Nanobody variants against a Bacteroidales acyltransferase

The surface that this nanobody covered on its target, an acyltransferase from Bacteroidales, was a patch of short strands and adjoining loops. The strands offered mostly hydrophobic and small polar side chains, while the loops added charged ones.

Target sequence: MKVGLLQIGRHGVGTIDLKKSRTMLEISGTLMVLGKASIGSGSKISIATNAVLTLGDDFLMTGRSSIICQKAISFGEHCLLSWDILIMDTDFHEILNQEDEIINLPKPIHIGTHVWIGCRTTILKGVDIADNTIIAACSTISCNVSKSNVIYGDNGRILKEGVRWLR

Starting nanobody: EVQLVESGGGLVQAGGSLRLSCAASGFTSDVLYDGWYRQAPGKQRVVVASITSRGSMVYANSVKGRFTISRDNAKNTVYLQMNSLKPEDTAVYYCARFYRENGQADLSWGQGTQVTVSS

In silico complex, binder last:
């Protein structure tokens, strides 16, 4: 049985001034830390009432990134998030069809084990990211990326297959 | 989609035991984790225990050594054995399942079961 360890604001990258960049937490729901996790400076985590954010063991988000959780966001073990990343399971505002039905309710995000997310990446609601993948820098991911050992680019385009990565 | 029904709550004296059950029904292609949460009056809902699909278990510090989460896959049921109960364990207990269905992750909650521990 493992007690979680969360470190906040102590990790940095060369593009972040640690003295001027605070990490902010607004937690009305649940933050579940399954092992060790490190969240760098300048980051923001927002968890709404009844929402659940789960961080697997050996989680690292290096800095200046935002996670906005209004339903559920889960990370597997050994995930590395670079900087300037936005992950949100909500659009915040409702979109209605011609029948006045809401068509964009929050949808959970699942990010698998051993995923490397490049800087300036945005991951949107409902996305499922397979284990052992790389999301290239500056990507927007709005669809599932289901194949492991792949580098995905913008819109889930496969850039290279048959790869693995090391921290 | 998954539907969850909790049972086993009730009134118990301090030091006593209860076993909560969470019966899951409906289709799922992949269970990622199950968990028990509790919400005391006027407080936020907090995690009590979780169990992953691979059997790893995590407990809140306040219940370690007293509570045990387990899963019976044949019955599609998750249990919380609560021993050495204290008045501060009084809360509504909810189970939750995080799962995939047709490649889409979802989190389902049960409706909750009341546990009251009298001194």
């Amino acid at each position: 049985m493992k007690v979680g360890l969360l470190q906040i604001g102590r990790h940095g990258v060369g593009t972040i001034d640690l003295k001027k960049s605070r990490t902010m937490l607004e937690i009305s729901g649940t933050l579940m830390v399954l092992g060790k996790a490190s969240i760098g400076s300048g980051s923001k985590i927002s968890i709404a009432t009844n929402a659940v954010l789960t961080l697997g063991d050996d989680f690292l988000m290096t800095g200046r990134s935002s996670i906005i959780c209004q339903k559920a966001i889960s990370f597997g073990e050994h995930c590395l998030l670079s900087w300037d990343i936005l992950i949100m399971d909500t659009d915040f505002h409702e979109i209605l069809n011609q029948e006045d039905e809401i068509i964009n309710l929050p949808k959970p995000i699942h990010i698998g084990t051993h995923v490397w997310i490049g800087c300036r990446t945005t991951i949107l609601k409902g996305v499922d990211i397979a284990d052992n993948t790389i999301i290239a820098a500056c990507s927007t991911i709005s669809c599932n990326v289901s194949k492991s050992n792949v580098i995905y680019g913008d819109n889930g385009r496969i850039l290279k297959e048959g790869v693995r990565w090391l921290r | 989609e998954v539907q969850l029904v909790e049972s086993g709550g009730g009134l118990v004296q301090a030091g006593g035991s209860l076993r909560l059950s969470c019966a899951a029904s409906g289709f799922t292609s992949d269970v990622l984790y199950d968990g028990w949460y509790r919400q005391a009056p006027g407080k936020q809902r907090v995690v009590v225990a979780s169990i992953t699909s691979r059997g790893s278990m995590v407990y809140a510090n306040s219940v370690k050594g007293r509570f045990t989460i387990s899963r019976d896959n044949a019955k599609n049921t998750v249990y919380l054995q609560m021993n050495s109960l204290k008045p501060e364990d009084t809360a509504v207990y909810y189970c939750a399942r995080f799962y995939r269905e047709n490649g889409q992750a979802d989190l389902s909650w049960g409706q909750g079961t009341q546990v009251t521990v009298s001194s």

None of these binders was made or tested, and both the structures and the effects on binding were predicted. Numbering is sequential along each chain and follows no antibody scheme.

In the starting model, the binder's framework residues Y37, Q44, V47 and W109 covered target S28, T30 and V52. CDR1 and CDR2 met target M32, T54 and H110, and CDR3 reached from target A72 across to D128 and N144. Each step mutated the working design, meaning the best variant so far, and was compared with it.

Step 1 was Y33I/R100Q/A105K, and its predicted effect was to weaken binding greatly. Binder Y33 had rested against target M32 and hydrogen-bonded to T54, while binder R100 had made a hydrogen bond to target H110 and a salt bridge to D128. Binder A105 had only grazed the surface. The variant could not be placed reliably on the target. Losing the ring, hydroxyl and arginine charge may all have contributed, and the starting design was kept.

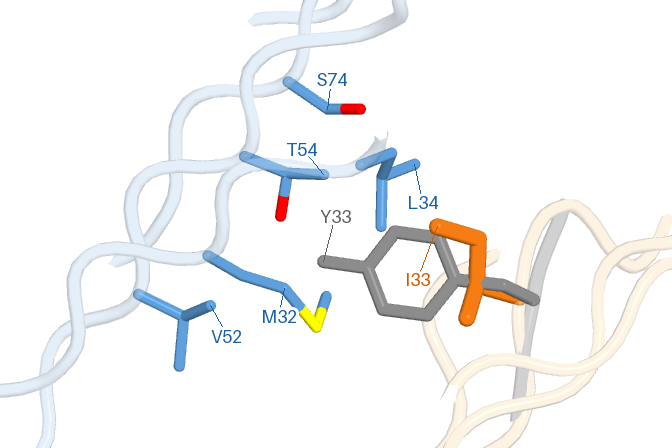
Y33I near target M32, V52 and T54, with the old side chain in gray, the new one in orange and target residues in blue. Each close-up shows one of several predicted models, with close polar atoms joined by dashes; the discussion ignores those that don't recur across predictions.

In step 2, the L32D/Y33F/Y59K variant showed far poorer predicted binding. Binder L32 had lain against target H110, and binder Y59 had brushed target M1. Aspartate put a charge where a nonpolar contact had been, and phenylalanine lacked the hydroxyl suited to target T54. No dependable complex emerged, so both explanations remained inferences.

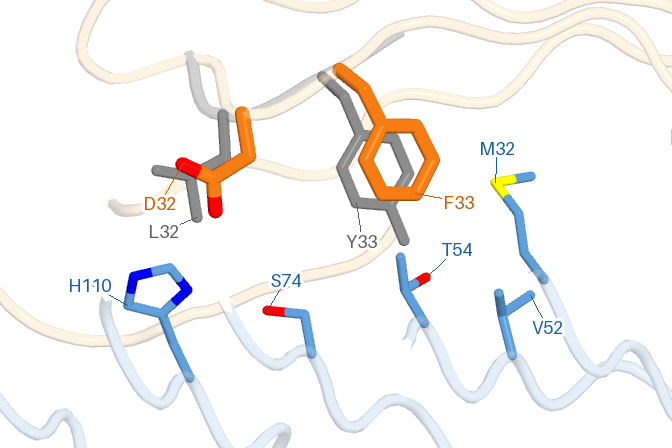
Y33F and L32D with target M32, T54 and H110.

In step 3, the modelled interaction of S50L/Y59L/Q104F lost much of the working design's strength. The small binder S50 had fitted against target M32, and binder Q104 had hydrogen-bonded to the backbone of target G126. Leucine may have crowded the first site, and a phenylalanine side chain could not supply the bond at the second. The variant's position on the target was uncertain.

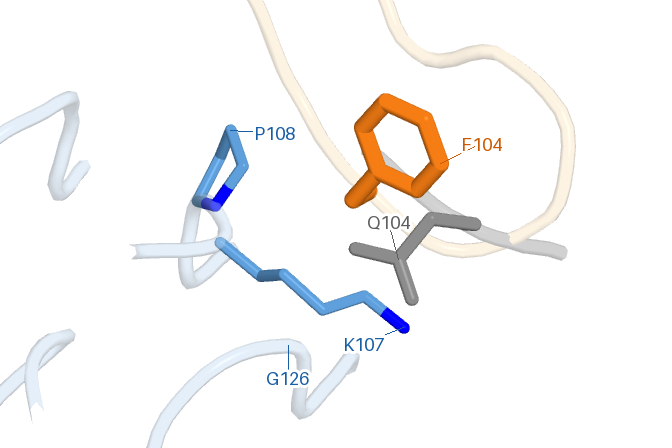
Q104F with target K107, P108 and G126.

Step 4, V58M/G103S/D106V, was predicted to weaken binding severely. Binder V58 had scarcely reached target L34, but the backbone of binder G103 had bonded to target N144, and binder D106 had paired with target K71. Valine removed that charge pairing, and serine may have restricted a loop shape open to glycine. There was no trustworthy structure in which to check either idea.

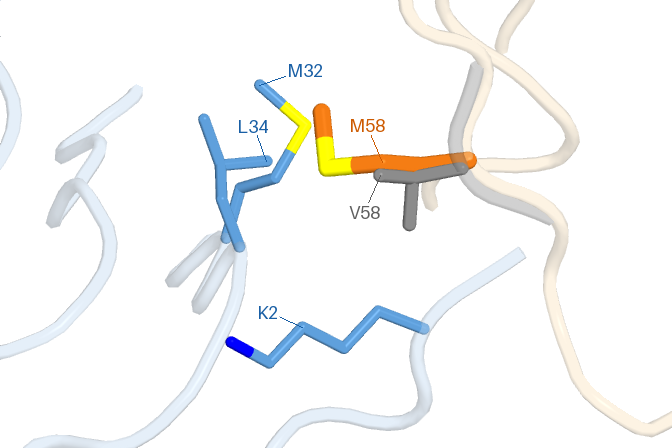
V58M with target K2, M32 and L34.

The Y33A/Y59R/G103S variant of step 5 showed much poorer computed binding. Alanine removed the binder ring that had covered target M32 and T54, arginine added a charge near target M1, and the glycine beside target N144 was again replaced. The model settled on no clear arrangement, and the starting sequence remained the working design.

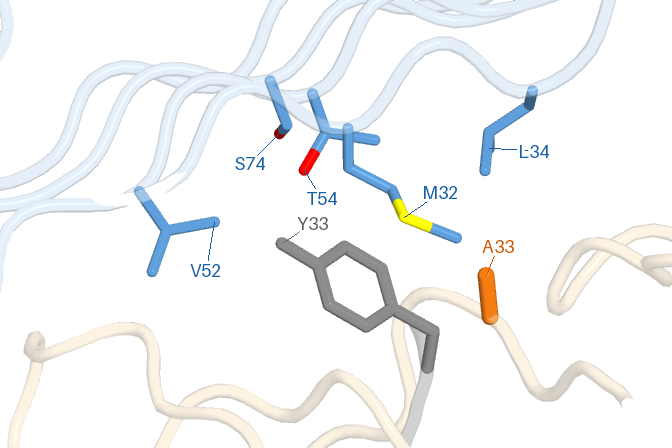
Y33A with target M32, V52 and T54.

In step 6, the predicted interaction of Y33S/L107F gained strength over the working design. Binder S33 made no consistent contact, giving up the tyrosine's hold on target M32 and T54. Binder F107 sat on target V52 and A72, as the leucine had, and binder F98 picked up a contact with target H110. A broader, stiffer ring plausibly covered the small hydrophobic side chains more fully, although neither mutation was tried alone. The tyrosine was evidently dispensable in this setting, so the earlier losses could not simply be blamed on its removal. Both mutations were carried forward.

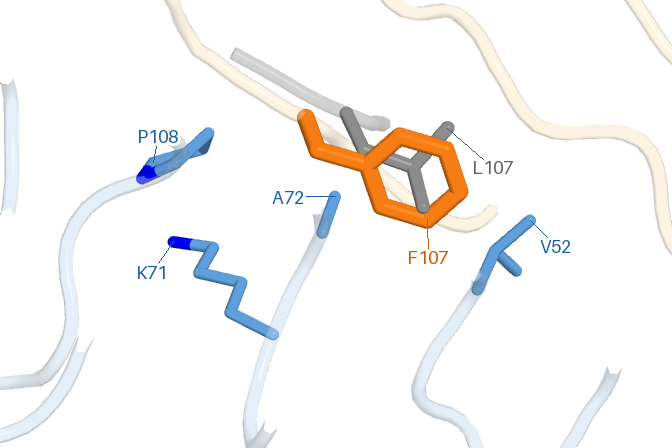
L107F with target V52, K71, A72 and P108.

Step 7 introduced F98L/A105N, which was expected to weaken binding sharply. Binder F98 had spanned target A72, S74, P108 and H110, while binder A105 had hovered at the edge of target P108, H110 and D128. No reliable placement was found. Leucine may have been a poor substitute for the wide, flat ring, and asparagine may have been costly to bury beside a proline.

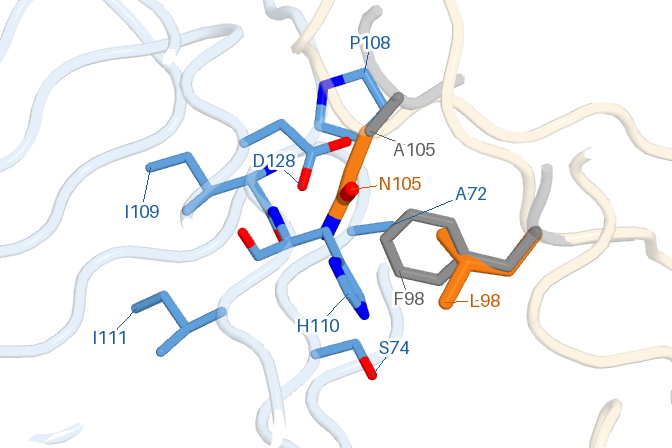
F98L and A105N with target A72, S74, P108, H110 and D128.

In step 8, the S50I/R100Q/D106M variant showed far weaker modelled binding. Two neutral side chains replaced the partners in the salt bridges from binder R100 to target D128 and from binder D106 to target K71. A branched side chain also replaced the serine next to target M32. Lost charge pairing and crowding were both plausible causes, but the complex was too uncertain to distinguish them.

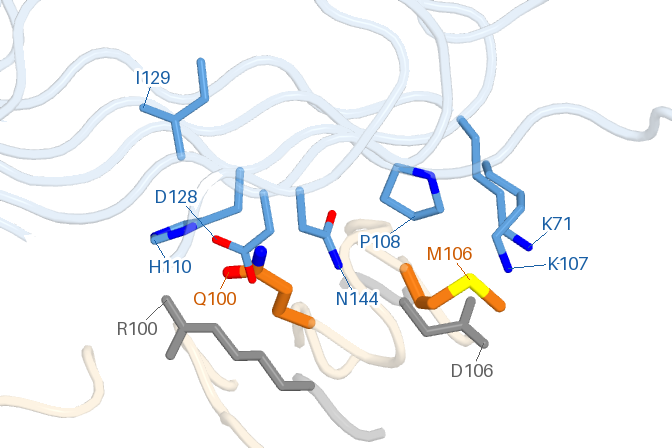
R100Q and D106M with target K71, H110 and D128.

With R54K/D106E in step 9, the computed interaction became stronger than that of the working design. Binder R54 had only skimmed target E77, T113 and D131, and the lysine made no lasting contact. Binder E106 kept the negative charge but exchanged target K71 for target K107 as its salt-bridge partner. Glutamate's extra methylene may have allowed a more comfortable pairing, though a contribution from R54K could not be excluded. Both mutations joined the working design.

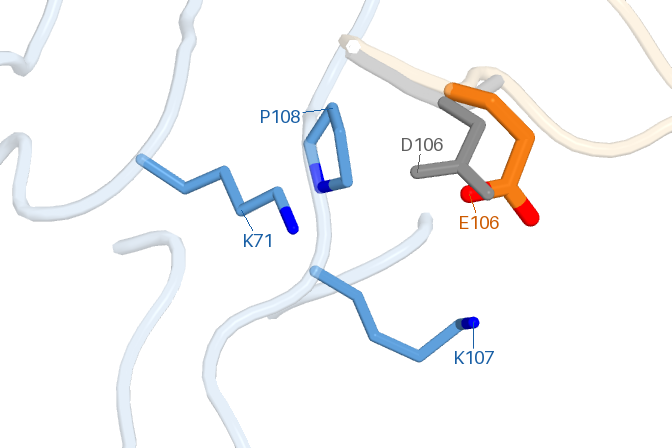
D106E with target K71, K107 and P108.

The predicted effect of R100I/A105V/E106R, in step 10, was a large loss of binding. Isoleucine could not reproduce the polar bonds from binder R100 to target H110 and D128. Arginine at binder position 106 put a positive charge where an acid had faced target K107, which probably caused repulsion. Without a credible complex, the effect of valine beside target P108 was unclear.

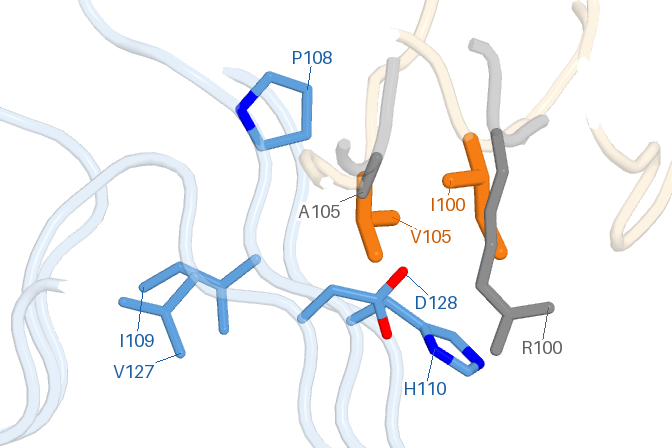
A105V and R100I with target P108, H110 and D128.

Step 11's variant, R100K/E106F, showed much poorer predicted binding. Lysine preserved the charge of binder R100 but lacked the branched guanidinium group, which is well suited to engaging target H110 and D128 together. Phenylalanine removed the acid that had paired with target K107. The binder found no convincing position, and the paired mutations left open whether lysine alone would have served.

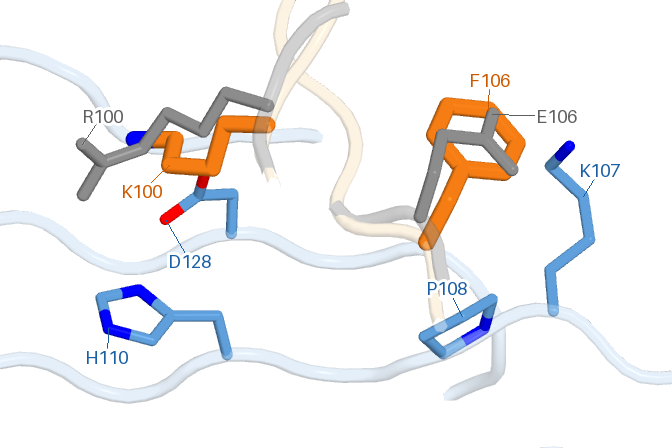
E106F and R100K with target K107, H110 and D128.

In step 12, the modelled interaction of F98D/F107L fell far below the strength of the working design. The two binder rings had together covered target V52, A72, S74, P108 and H110. Aspartate would be expensive to strip of water on this largely uncharged patch, and leucine offered less surface than phenylalanine. No dependable new contacts could be read.

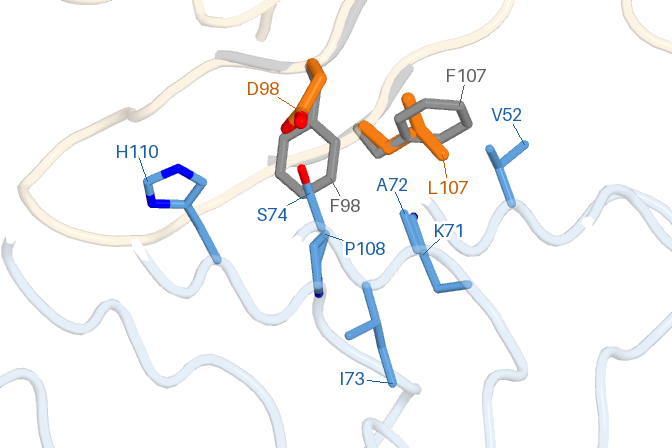
F98D and F107L with target V52, A72, S74 and P108.

Step 13, F98I/R100A/G103N, was computed to weaken binding greatly. It altered the binder's ring over target A72 and P108, its arginine at target H110 and D128, and its glycine at target N144. With packing, charge and probably loop flexibility all changed, and no well-defined complex, the loss could not be assigned to one mutation.

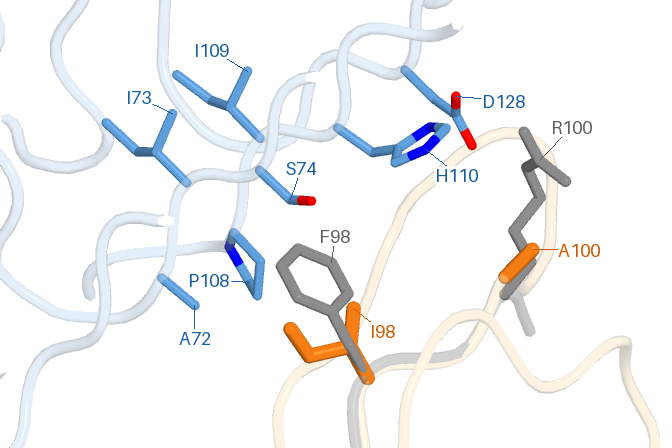
F98I and R100A with target A72, P108, H110 and D128.

In step 14, the F98M/A105P/F107L variant showed far poorer predicted binding, though its contacts could still be read. Binder M98 kept target A72 and S74 but lost P108 and H110. Binder L107 touched target K71 and A72, giving up the ring's contacts with V52 and P108. Binder P105 spread from target P108 to I109, H110, G126, V127 and D128. That wider reach did not rescue the variant, perhaps because the two aromatic rings mattered more or because proline strained the loop.

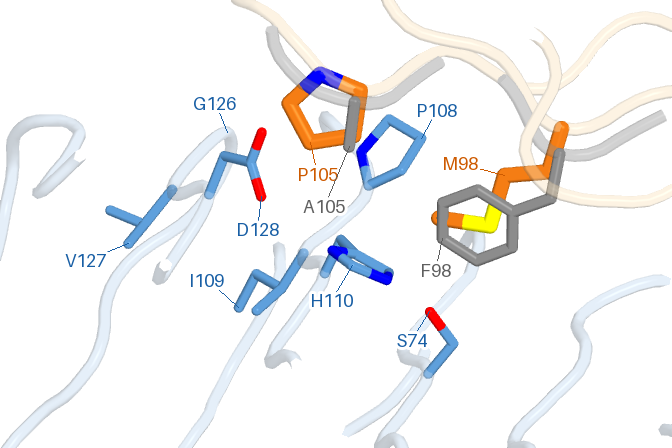
F98M and A105P with target S74, P108, H110 and D128.

The predicted interaction of F98L/F107L, in step 15, lost a great deal of strength against the working design. Both binder positions stayed hydrophobic, yet the variant had no secure placement over target V52, A72 and P108. Since nothing else changed, this suggested that the patch rewarded the size or flat shape of phenylalanine at one or both positions, beyond nonpolar character alone.

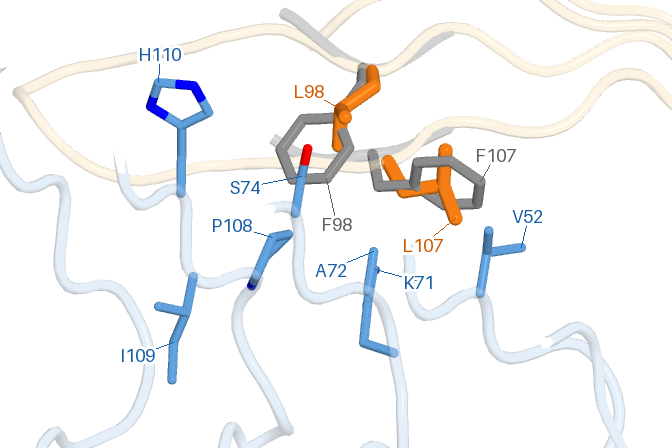
F98L and F107L with target V52, A72, P108 and H110.

Step 16 made L32H/A105Y, whose expected effect was to weaken binding substantially. Binder L32 had leaned on target H110, and binder A105 on target P108. Histidine made the first site more polar, and tyrosine may have been too bulky for the second. The model was too uncertain to confirm a clash.

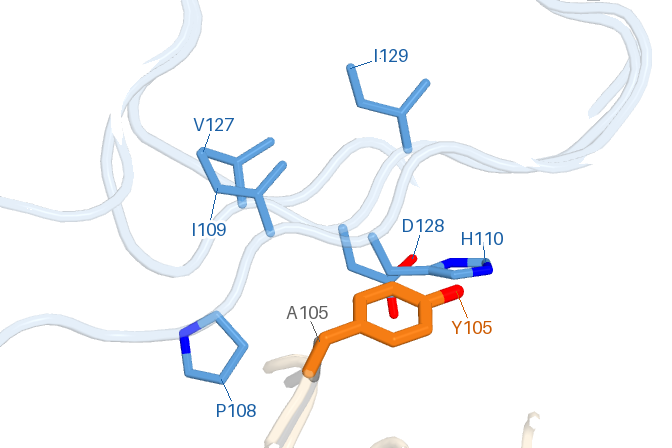
A105Y with target P108, I109, H110 and D128.

In step 17, the S33Y/S50G/A105L variant showed better predicted binding. The restored binder Y33 regained its packing and hydrogen bond with target T54, while binder G50 gave up the serine's contact with target M32. Binder L105 reached beyond target P108 to I109, H110 and D128, plausibly filling space that alanine had left open. There were costs elsewhere: binder F98 left target H110, binder R100 lost its packing against target D128 but kept the salt bridge, and binder G103 lost its bond to target N144. The gain belonged to the three mutations as a set, and all were kept.

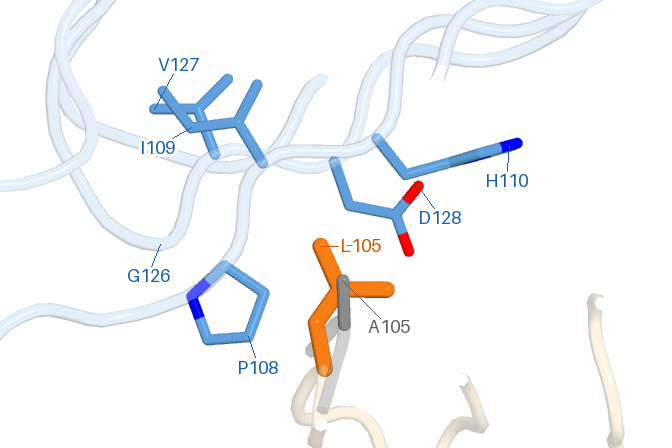
A105L with target P108, I109, H110 and D128.

In step 18, the computed interaction of R100G/L105Y/F107P was far weaker than that of the working design. Glycine removed the binder side chain that had bonded to target H110 and D128, and tyrosine replaced the leucine fitted against target P108 and I109. Proline took away the ring over target V52, K71 and A72 and may also have distorted CDR3. The variant could not be positioned with any certainty and was set aside.

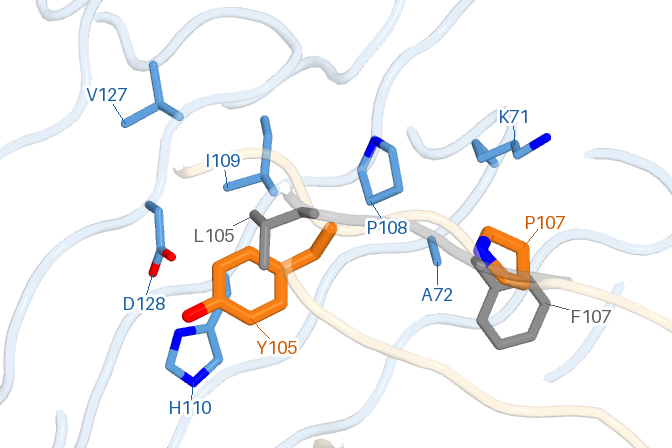
L105Y and F107P with target K71, A72, P108 and D128.

The best design overall came from step 17 and was predicted to bind far better than the start. It carried S50G/R54K/A105L/D106E/L107F, with binder position 33 back at its original tyrosine.

Final nanobody: EVQLVESGGGLVQAGGSLRLSCAASGFTSDVLYDGWYRQAPGKQRVVVAGITSKGSMVYANSVKGRFTISRDNAKNTVYLQMNSLKPEDTAVYYCARFYRENGQLEFSWGQGTQVTVSS

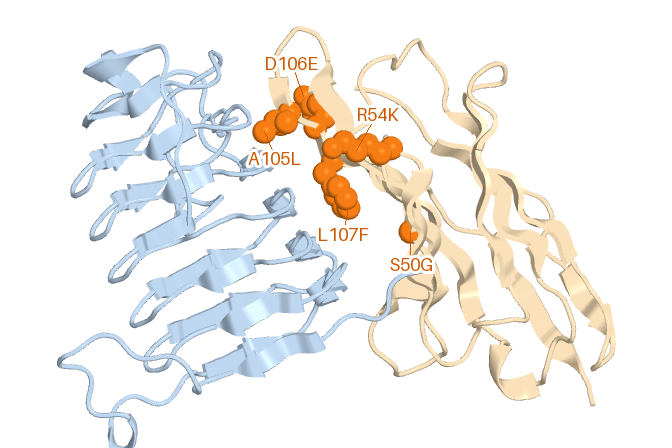
The whole final complex, with the target in pale blue, the binder in pale orange and side chains that differ from the start as orange spheres.

Against this target, the predictions favored a CDR3 that combined broad hydrophobic packing with a charged anchor. Phenylalanines at binder positions 98 and 107 covered the patch around target V52, A72, S74 and P108. Leucine at binder position 105 lay along target P108 to H110, and binder R100 bonded to target H110 and D128. An acid at binder position 106 was present in every improved variant, although its salt bridge was not among the final model's contacts.

Around that core, the favored design kept binder L32 on target H110 and binder Y33 on target T54, though serine was tolerated in place of that tyrosine. Binder Y37, V47, V58 and W109 supplied aromatic and aliphatic cover for target T30, M32, L34 and V52, and the tryptophan also bonded to the backbone of target N50. Binder position 50 fared best when small.

The predictions argued against replacing the binder's two CDR3 phenylalanines with aliphatic or charged residues, removing R100, neutralizing or reversing the charge at 106, adding bulk at 50, and placing tyrosine or a polar side chain at 105. Every step combined mutations, so these preferences were firmest where they recurred, as they did for keeping binder F98, R100 and F107.